# Mutating a minibinder against bacterial acylphosphatase

Target, a bacterial acylphosphatase: MSATRTVSVIITGRVQGVSYRAWTQAEARVRGLSGFVRNQDDGSVEALFSGPAEVVDQMVALCRSGPPSARVSDISVREGGDPPDTSQFEVLRR

Starting binder, 92 residues: SRASRYEQRIFVYFFKAELAESYYDRTGRDLRIDEAELERRLEEALRTGRYREFFRQLIRDLRRSRPDFADYFEARNGGRLERDYDYYLGRR

Computed backbone of the complex, before any changes:
């Protein structure tokens, strides 16, 4: 079993209105990751990924591209935090 | 097809999320639908290369009780998803 890793990411660029949240949930769910994704008021996207460390690394790498219509300028990654209470990956509405 | 079963499952999750989030963004409410039936219909459409037929039928179904949303979703997603995700849709 790989060690569990939890990361929080902030994604900036043209990342809202391009189906970034839906794409993130889909990619995370098929990988068995838990966490969330949401739009921020400043135009960025915030996500939290929790699961096997190598799978989390793969997911963060995918976020640098995002869905086809996205144009990612930067990703800020922070380690740590508590794993989510749920095993699901959700789009948050706030 | 170009996409494996695994990749088609990614598109199914994506489509469900896009539909649900588009509805919430437009209306402020959660979309209530038979998700298992949606998944089954979309999975079959991806296997058989009939995504356009699936999408038209979905829009027709949505238009019965949610006509403003159906028009909105069709306008923003009908051609774009085909262009952006043609690999997942089994396009040539």
């Amino acid at each position: 079993m790989s060690a569990t890793r939890t990361v929080s990411v902030i994604i900036t660029g043209r990342v809202q209105g391009v189906s970034y949240r839906a794409w993130t949930q889909a990619e995370a769910r098929v990988r068995g990751l838990s966490g969330f994704v949401r739009n921020q008021d400043d135009g960025s996207v915030e996500a939290l990924f929790s699961g096997p460390a190598e799978v989390v690394d793969q997911m963060v790498a995918l976020c640098r591209s995002g869905p086809p219509s996205a144009r990612v300028s930067d990703i800020s990654v922070r380690e740590g935090g508590d794993p989510p209470d749920t095993s699901q990956f959700e789009v948050l509405r706030r | 097809s170009r996409a494996s079963r695994y990749e088609q499952r990614i598109f199914v999750y994506f489509f469900k999320a896009e539909l649900a989030e588009s509805y919430y963004d437009r209306t402020g409410r959660d979309l209530r639908i038979d998700e298992a039936e949606l998944e089954r219909r979309l999975e079959e459409a991806l296997r058989t290369g009939r995504y356009r037929e699936f999408f038209r039928q979905l829009i027709r179904d949505l238009r019965r009780s949610r006509p403003d949303f159906a028009d909105y979703f069709e306008a923003r997603n009908g051609g774009r998803l085909e262009r952006d995700y043609d690999y997942y849709l089994g396009r040539r």

The site centred on a target helix bearing Ala22, Trp23, Ala26 and Val30. Around it lay the target's Ser19 loop, its Pro67–Pro68–Ser69 loop and several arginines. The starting binder laid helix 1 along the target helix, reached Ser19, Pro68 and Ser69 with helix 4, and paired acidic side chains with target Arg21 and Arg93.

Every structure and binding outcome here came from prediction, not measurement. Each design was made from the best binder so far, called the baseline, and compared with it.

## 1. Glu7→Tyr and Asp84→Phe

Binder Glu7, in helix 1, had no steady target contact, while Asp84, in helix 4, rested against target Pro68 and hydrogen-bonded to Ser69. In the model, the mutations made the binder stickier toward the target, and both were carried forward.

Tyr7 found no partner, but Phe84 nestled among target Ser19, Trp23, Pro67 and Pro68. Binder Tyr87 replaced Tyr85 against that last proline, Arg80 gained a hydrogen bond to the target's Gly17 backbone, and binder Asp25 lost its salt bridge to target Arg21. An aromatic ring probably suited the tryptophan and prolines better than a carboxylate did, although neither mutation was tested alone.

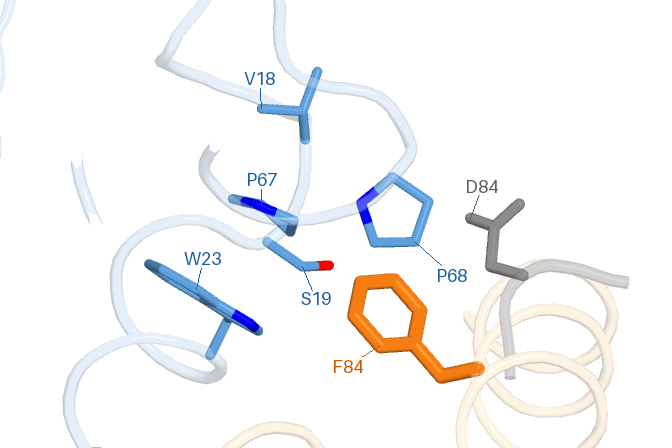
Asp84→Phe with the old binder laid onto the new pose, showing the old side chain in gray, the new in orange, and target Val18, Ser19, Trp23, Pro67 and Pro68 in blue. These views use one predicted model apiece and draw its polar contacts as dashes; some don't hold up in repeat predictions, and the text doesn't count them.

## 2. Glu21→Arg and Arg80→Lys

Binder Glu21, in helix 1, touched target Val91 and formed a salt bridge with Arg93. Binder Arg80, in helix 4, hydrogen-bonded to target Gly17 and Ser19. On this prediction, the pair made binding far weaker, and the baseline stood.

The binder's new Arg21 lost the salt bridge and sat near the target's own Arg21, where repulsion was likely. Lys80 still reached target Ser19 but missed the Gly17 backbone, perhaps because an amine cannot span acceptors as a guanidinium group can.

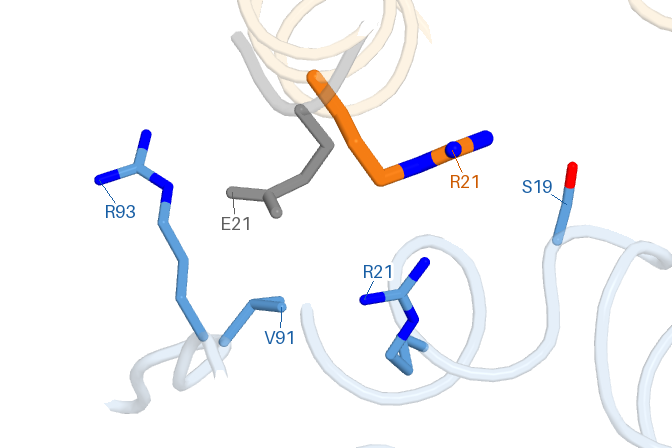
Glu21→Arg with target Ser19, Arg21, Val91 and Arg93.

## 3. Arg76→Asn and Arg83→Glu

Neither of these helix 4 arginines touched the target consistently. The variant was predicted to bind more avidly than the baseline, and it became the new baseline.

Asn76 stayed out of contact and Glu83 only grazed target Ser69. Binder Arg80 gained packing against target Val18, while binder Glu18 lost contact with target Ala22. These contacts did not clearly explain the gain, though shedding positive charge may have helped beside an arginine-rich site.

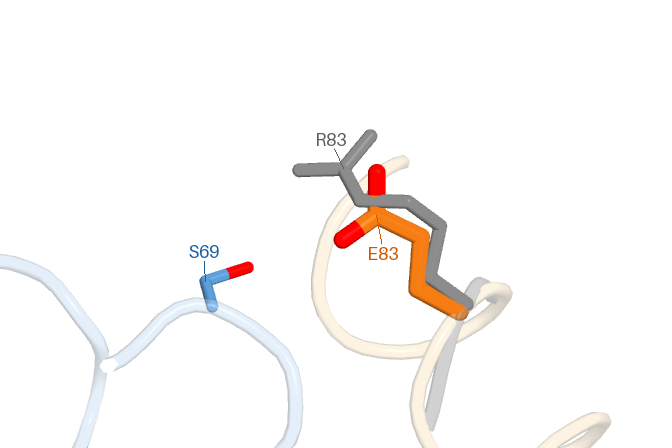
Arg83→Glu with target Ser69.

## 4. Tyr6→Arg and Asp68→Ala

Binder Tyr6, in helix 1, lay against target Val30, and Asp68, in helix 4, had no regular target partner. Introducing the mutations lowered predicted affinity, so neither was kept.

Arg6 gave up the valine contact and came close to target Arg31, and binder Tyr88 lost its packing against target Glu27. Trading a nonpolar contact for neighbouring positive charges was the likely cost.

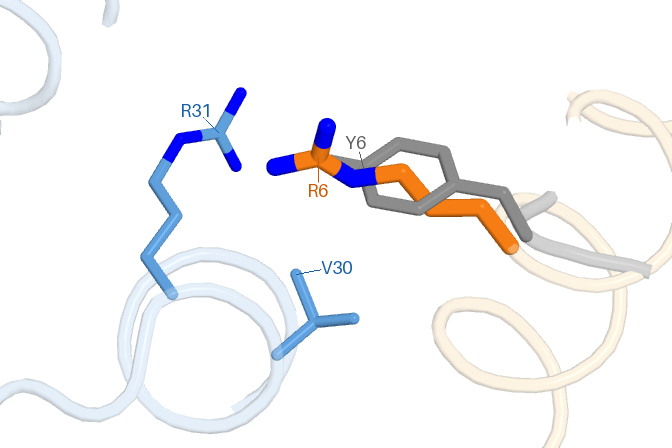
Tyr6→Arg with target Val30 and Arg31.

## 5. Glu18→Tyr and Asp30→Glu

Binder Glu18, in helix 1, hydrogen-bonded to target Ser19, and Asp30, in a binder loop, formed a salt bridge with target Arg93. The model rated the interface about as strong as before, and the baseline was retained.

Tyr18 leaned on the serine in place of the hydrogen bond, while Glu30 made no lasting contact. Apparently neither original polar interaction was indispensable, though the new packing may have offset a loss.

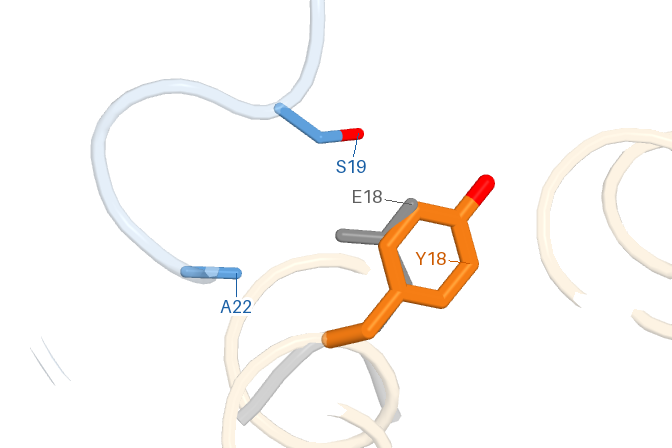
Glu18→Tyr with target Ser19 and Ala22.

## 6. Tyr24→Arg and Phe84→His

Binder Tyr24, in helix 1, rested on target Arg93, and Phe84 covered target Ser19, Trp23, Pro67 and Pro68. Computed affinity decreased relative to the baseline, and the mutations were dropped.

His84 kept only the prolines, suggesting that a smaller, more polar ring covered this patch less well. Arg24 still lay against target Arg93, placing like charges together, and that target residue switched its salt bridge from binder Asp30 to Asp25. Either mutation could have contributed.

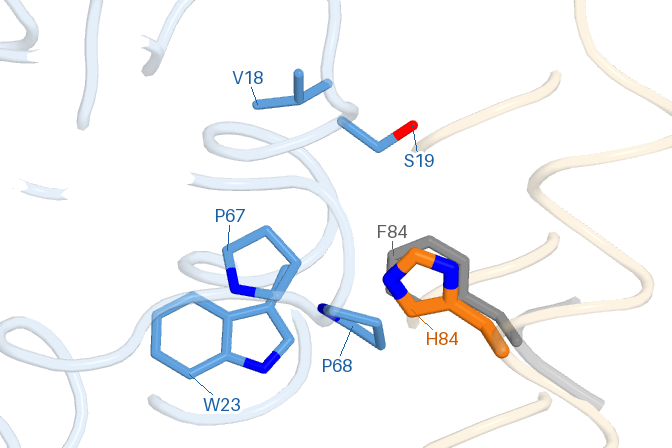
Phe84→His with target Ser19, Trp23, Pro67 and Pro68.

## 7. Ala17→Trp and Glu21→Leu

In helix 1, binder Ala17 faced target Ala22, and Glu21 engaged target Val91 and Arg93. As modelled, the mutations rendered the binder less sticky, and the baseline stayed.

Trp17 touched target Ala22, Gln25 and Val91 and hydrogen-bonded to the glutamine. Leu21 met target Arg21 and Val91 but could not form a salt bridge. The added contacts seemingly failed to repay the lost charge pair or the cost of fitting a bulky ring.

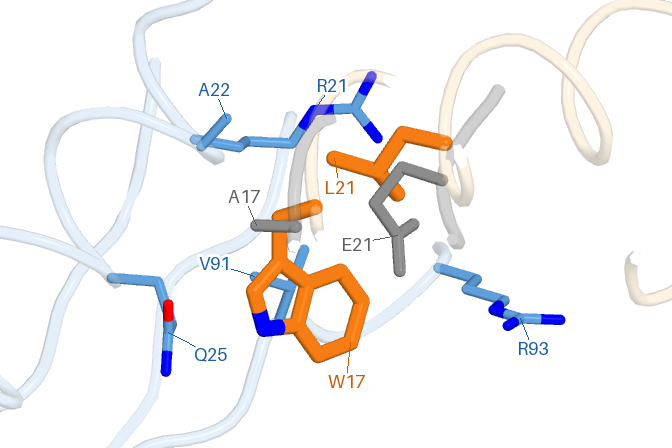
Ala17→Trp and Glu21→Leu with target Arg21, Ala22, Gln25, Val91 and Arg93.

## 8. Glu18→Asp and Asp30→Leu

Binder Glu18 hydrogen-bonded to target Ser19, and binder Asp30 paired with target Arg93. The prediction was for much weaker binding, and the design was set aside.

No reliable bound arrangement emerged, so contacts could not explain the result. Aspartate is shorter than glutamate and less favourable in a helix, while leucine removed a charge from the loop. Since design 5 tolerated losing both original interactions, the particular replacements probably mattered more than the missing bonds.

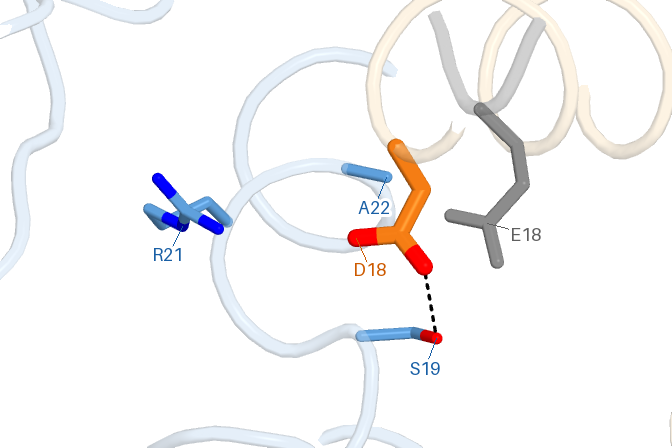
Glu18→Asp with target Ser19, Arg21 and Ala22.

## 9. Phe14→Ile and Ala17→Gly

Binder Phe14, midway along helix 1, sat against target Ser19, Ala22 and Trp23, and binder Ala17 shared the Ala22 contact. The variant was expected to bind far less avidly than the baseline and was discarded.

The model could not place it with confidence. Isoleucine lacks the broad face of a ring, and glycine removes a methyl group and tends to loosen helices, so both may have undermined the centre of the interface.

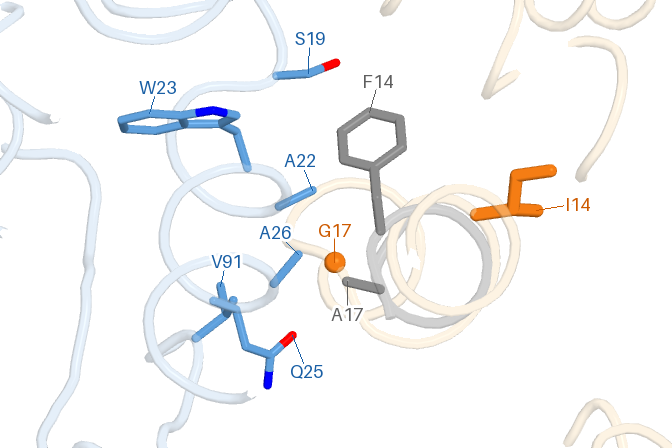
Phe14→Ile and Ala17→Gly laid onto the earlier design's pose, with target Ser19, Ala22, Trp23 and Ala26.

## 10. Tyr24→Glu and Tyr88→Trp

Binder Tyr24 lay on target Arg93. Binder Tyr88, in helix 4, hydrogen-bonded to target Trp23 and Glu27 and also packed against the latter. Introducing the pair sharply lowered computed affinity, leaving the baseline in place.

The binding geometry was uncertain. A tyrosine hydroxyl can both donate and accept hydrogen bonds, whereas the nitrogen of the bulkier tryptophan only donates. That may have mattered, as may removing the ring at position 24.

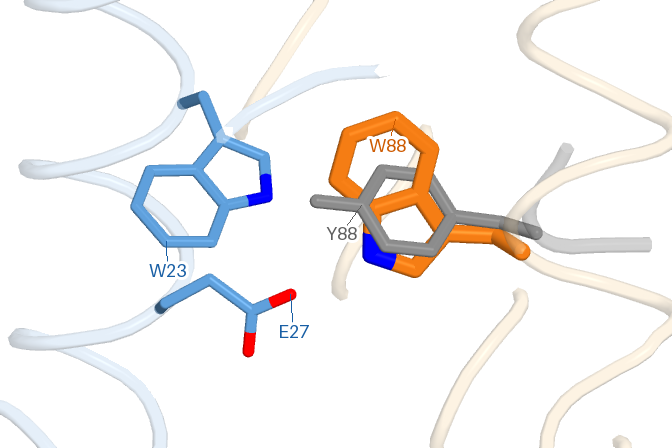
Tyr88→Trp with target Trp23 and Glu27.

## 11. Tyr13→Asp and Arg80→Ile

Binder Tyr13, in helix 1, spanned target Ala26, Arg29 and Val30, while binder Arg80 held target Gly17, Val18 and Ser19. The model indicated a greatly weakened interface, and neither mutation was kept.

Asp13 reached only target Ala26 and formed no salt bridge with Arg29. Ile80 merely brushed target Val18, Ser19 and Ser69. Lost aromatic coverage on one helix and lost hydrogen bonds on the other probably added up.

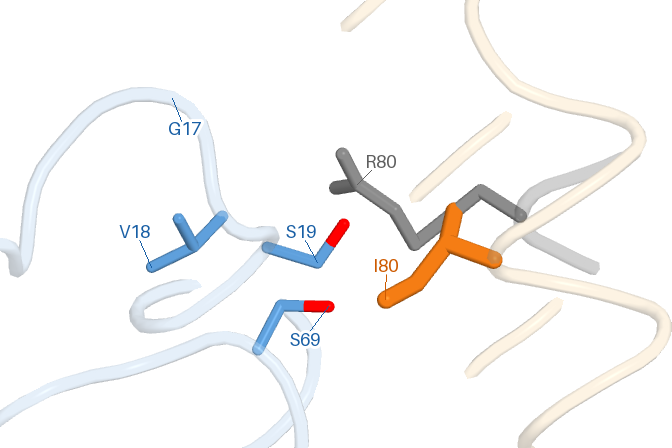
Arg80→Ile with target Gly17, Val18, Ser19 and Ser69.

## 12. Glu21→Gly and Arg80→Ile

Binder Glu21 contacted target Val91 and Arg93, and Arg80 bonded to the target's Gly17–Ser19 loop. Predicted affinity fell relative to the baseline, which was retained.

Gly21 had no steady contact, Ile80 only skimmed target Ser19 and Ser69, and binder Asp30 lost its salt bridge to target Arg93. The missing polar interactions were a plausible cause. The drop was smaller than in design 11, hinting that alongside Ile80, Tyr13→Asp cost more than Glu21→Gly.

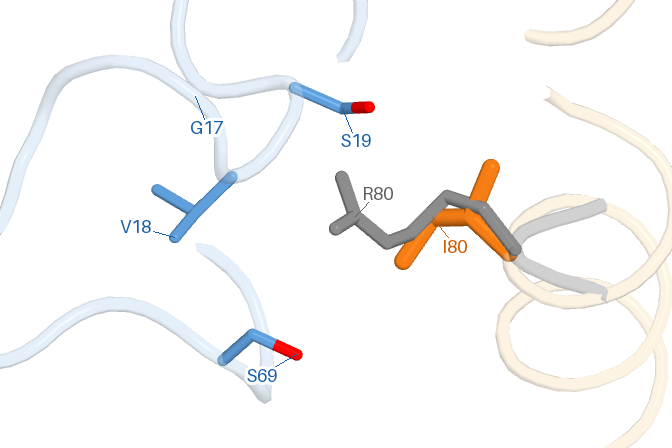
Arg80→Ile with target Gly17, Val18, Ser19 and Ser69.

## 13. Phe14→His and Arg80→Asn

Binder Phe14 covered target Ser19, Ala22 and Trp23, and Arg80 engaged the adjoining target loop. In the prediction, these mutations left the binder far less sticky, and they were dropped.

There was no dependable pose to inspect. Histidine made a packing position more polar, and asparagine was probably too short to reproduce arginine's hydrogen bonds, but their effects could not be separated.

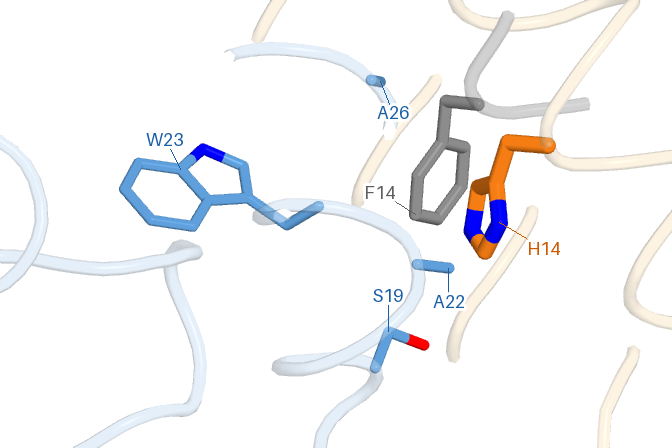
Phe14→His with target Ser19, Ala22, Trp23 and Ala26.

## 14. Tyr6→Arg and Tyr87→Arg

Binder Tyr6 touched target Val30, and Tyr87, in helix 4, lay against target Pro68. On this prediction, binding became far weaker, and the baseline stood.

Arg6 again approached target Arg31, while Arg87 kept the proline contact. Binder Phe84 slipped off target Pro67, and binder Tyr88 lost its packing against target Glu27. The larger drop than in design 4 suggested that arginine was also a poor substitute for the ring at 87, although that design carried Asp68→Ala too.

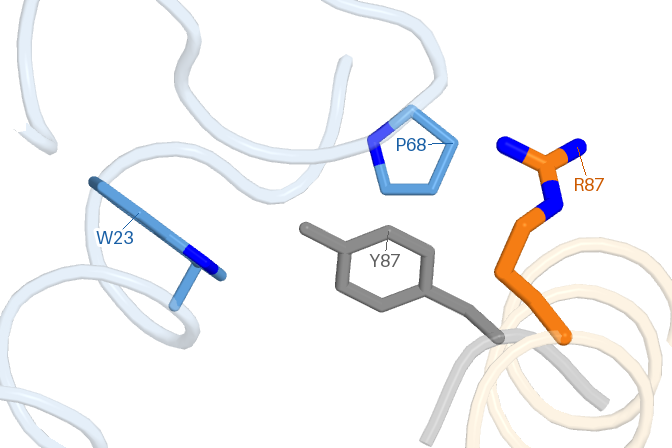
Tyr87→Arg with target Trp23 and Pro68.

## 15. Phe14→Asn and Glu18→Asp

Binder Phe14 and Glu18, a helical turn apart, both met target Ser19, with the ring also touching target Ala22 and Trp23. The variant was predicted to bind much less avidly and was not carried forward.

Its position on the target was unresolved. Two short polar side chains may have both reduced packing and destabilised helix 1.

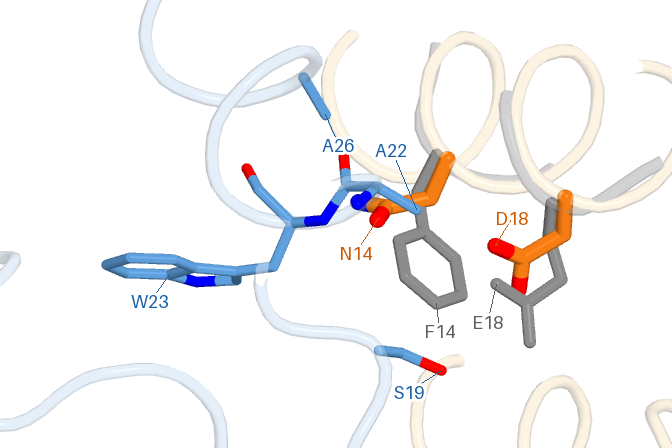
Phe14→Asn and Glu18→Asp laid onto the earlier design's pose, with target Ser19, Ala22, Trp23 and Ala26.

## 16. Asp30→Trp and Phe84→Asp

Binder Asp30 paired with target Arg93, and Phe84 occupied the target patch around Trp23, Pro67 and Pro68. Introducing these mutations greatly lowered modelled affinity, so the baseline remained.

No convincing complex was predicted. Restoring aspartate at 84 presumably forfeited the aromatic packing. However, the starting binder had formed an interface with Asp84, so the bulky tryptophan in the loop may have added to the damage.

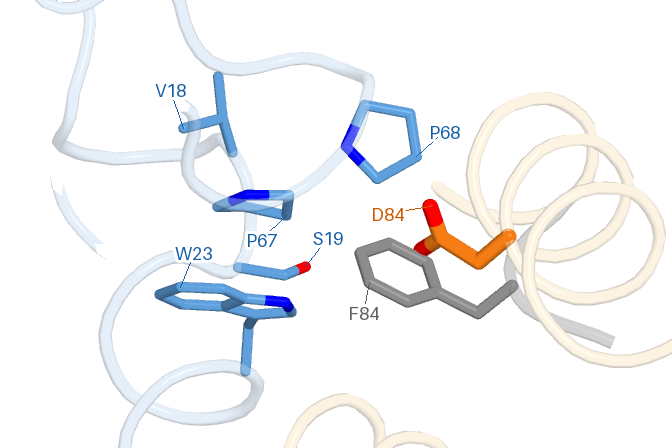
Phe84→Asp with target Ser19, Trp23, Pro67 and Pro68.

## 17. Asn77→Ser and Arg80→Phe

In helix 4, binder Asn77 had no steady target contact, while Arg80 touched target Val18 and hydrogen-bonded to Gly17 and Ser19. According to the model, the mutations severely weakened the interface, and neither was adopted.

Ser77 remained out of contact. Phe80 still touched the valine but made neither hydrogen bond, and binder Tyr88 lost its packing against target Glu27. Packing alone seemed unable to replace arginine's polar contacts, though an indirect effect of Ser77 remained possible.

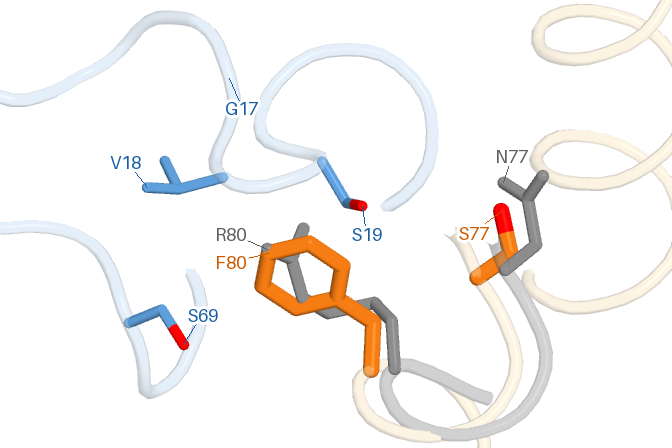
Arg80→Phe and Asn77→Ser with target Gly17, Val18, Ser19 and Ser69.

## The final design

Design 3 was the best overall, carrying Glu7→Tyr, Arg76→Asn, Arg83→Glu and Asp84→Phe. It was predicted to bind better than the starting binder, with a confidently modelled interface.

Final sequence: SRASRYYQRIFVYFFKAELAESYYDRTGRDLRIDEAELERRLEEALRTGRYREFFRQLIRDLRRSRPDFADYFEANNGGRLEEFYDYYLGRR

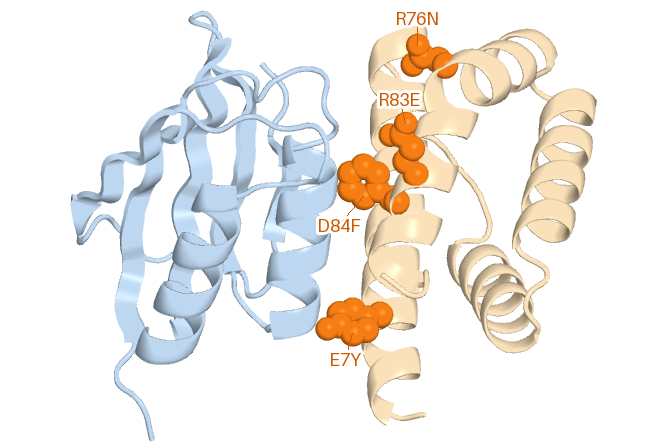
The whole final complex, with the target pale blue, the binder pale orange and side chains that differ from the start as orange spheres.

## What this target wants from a binder

The predictions favoured aromatic and nonpolar coverage of the target helix. Binder Tyr6, Ile10 and Tyr13 gathered around target Val30, binder Phe14 covered target Ala22 and Trp23, and a small Ala17 sat beside that ring. On helix 4, they favoured Phe84 against the target's Trp23 and prolines, Tyr87 against target Pro68, and Tyr88 hydrogen-bonding to target Trp23 and Glu27.

The preferred charged contacts were Arg80, a long hydrogen-bond donor for target Gly17 and Ser19, and Glu21, an acidic partner for target Arg93. Binder positions 18 and 30 accepted tyrosine and glutamate together, but designs with aspartate at 18 or a large hydrophobic residue at 30 fared far worse.

The predictions argued against adding positive charge near the target's arginines, replacing interface rings with smaller or more polar side chains, and substituting Glu21 or Arg80. Because mutations always came in pairs, these preferences for individual positions remained inferences.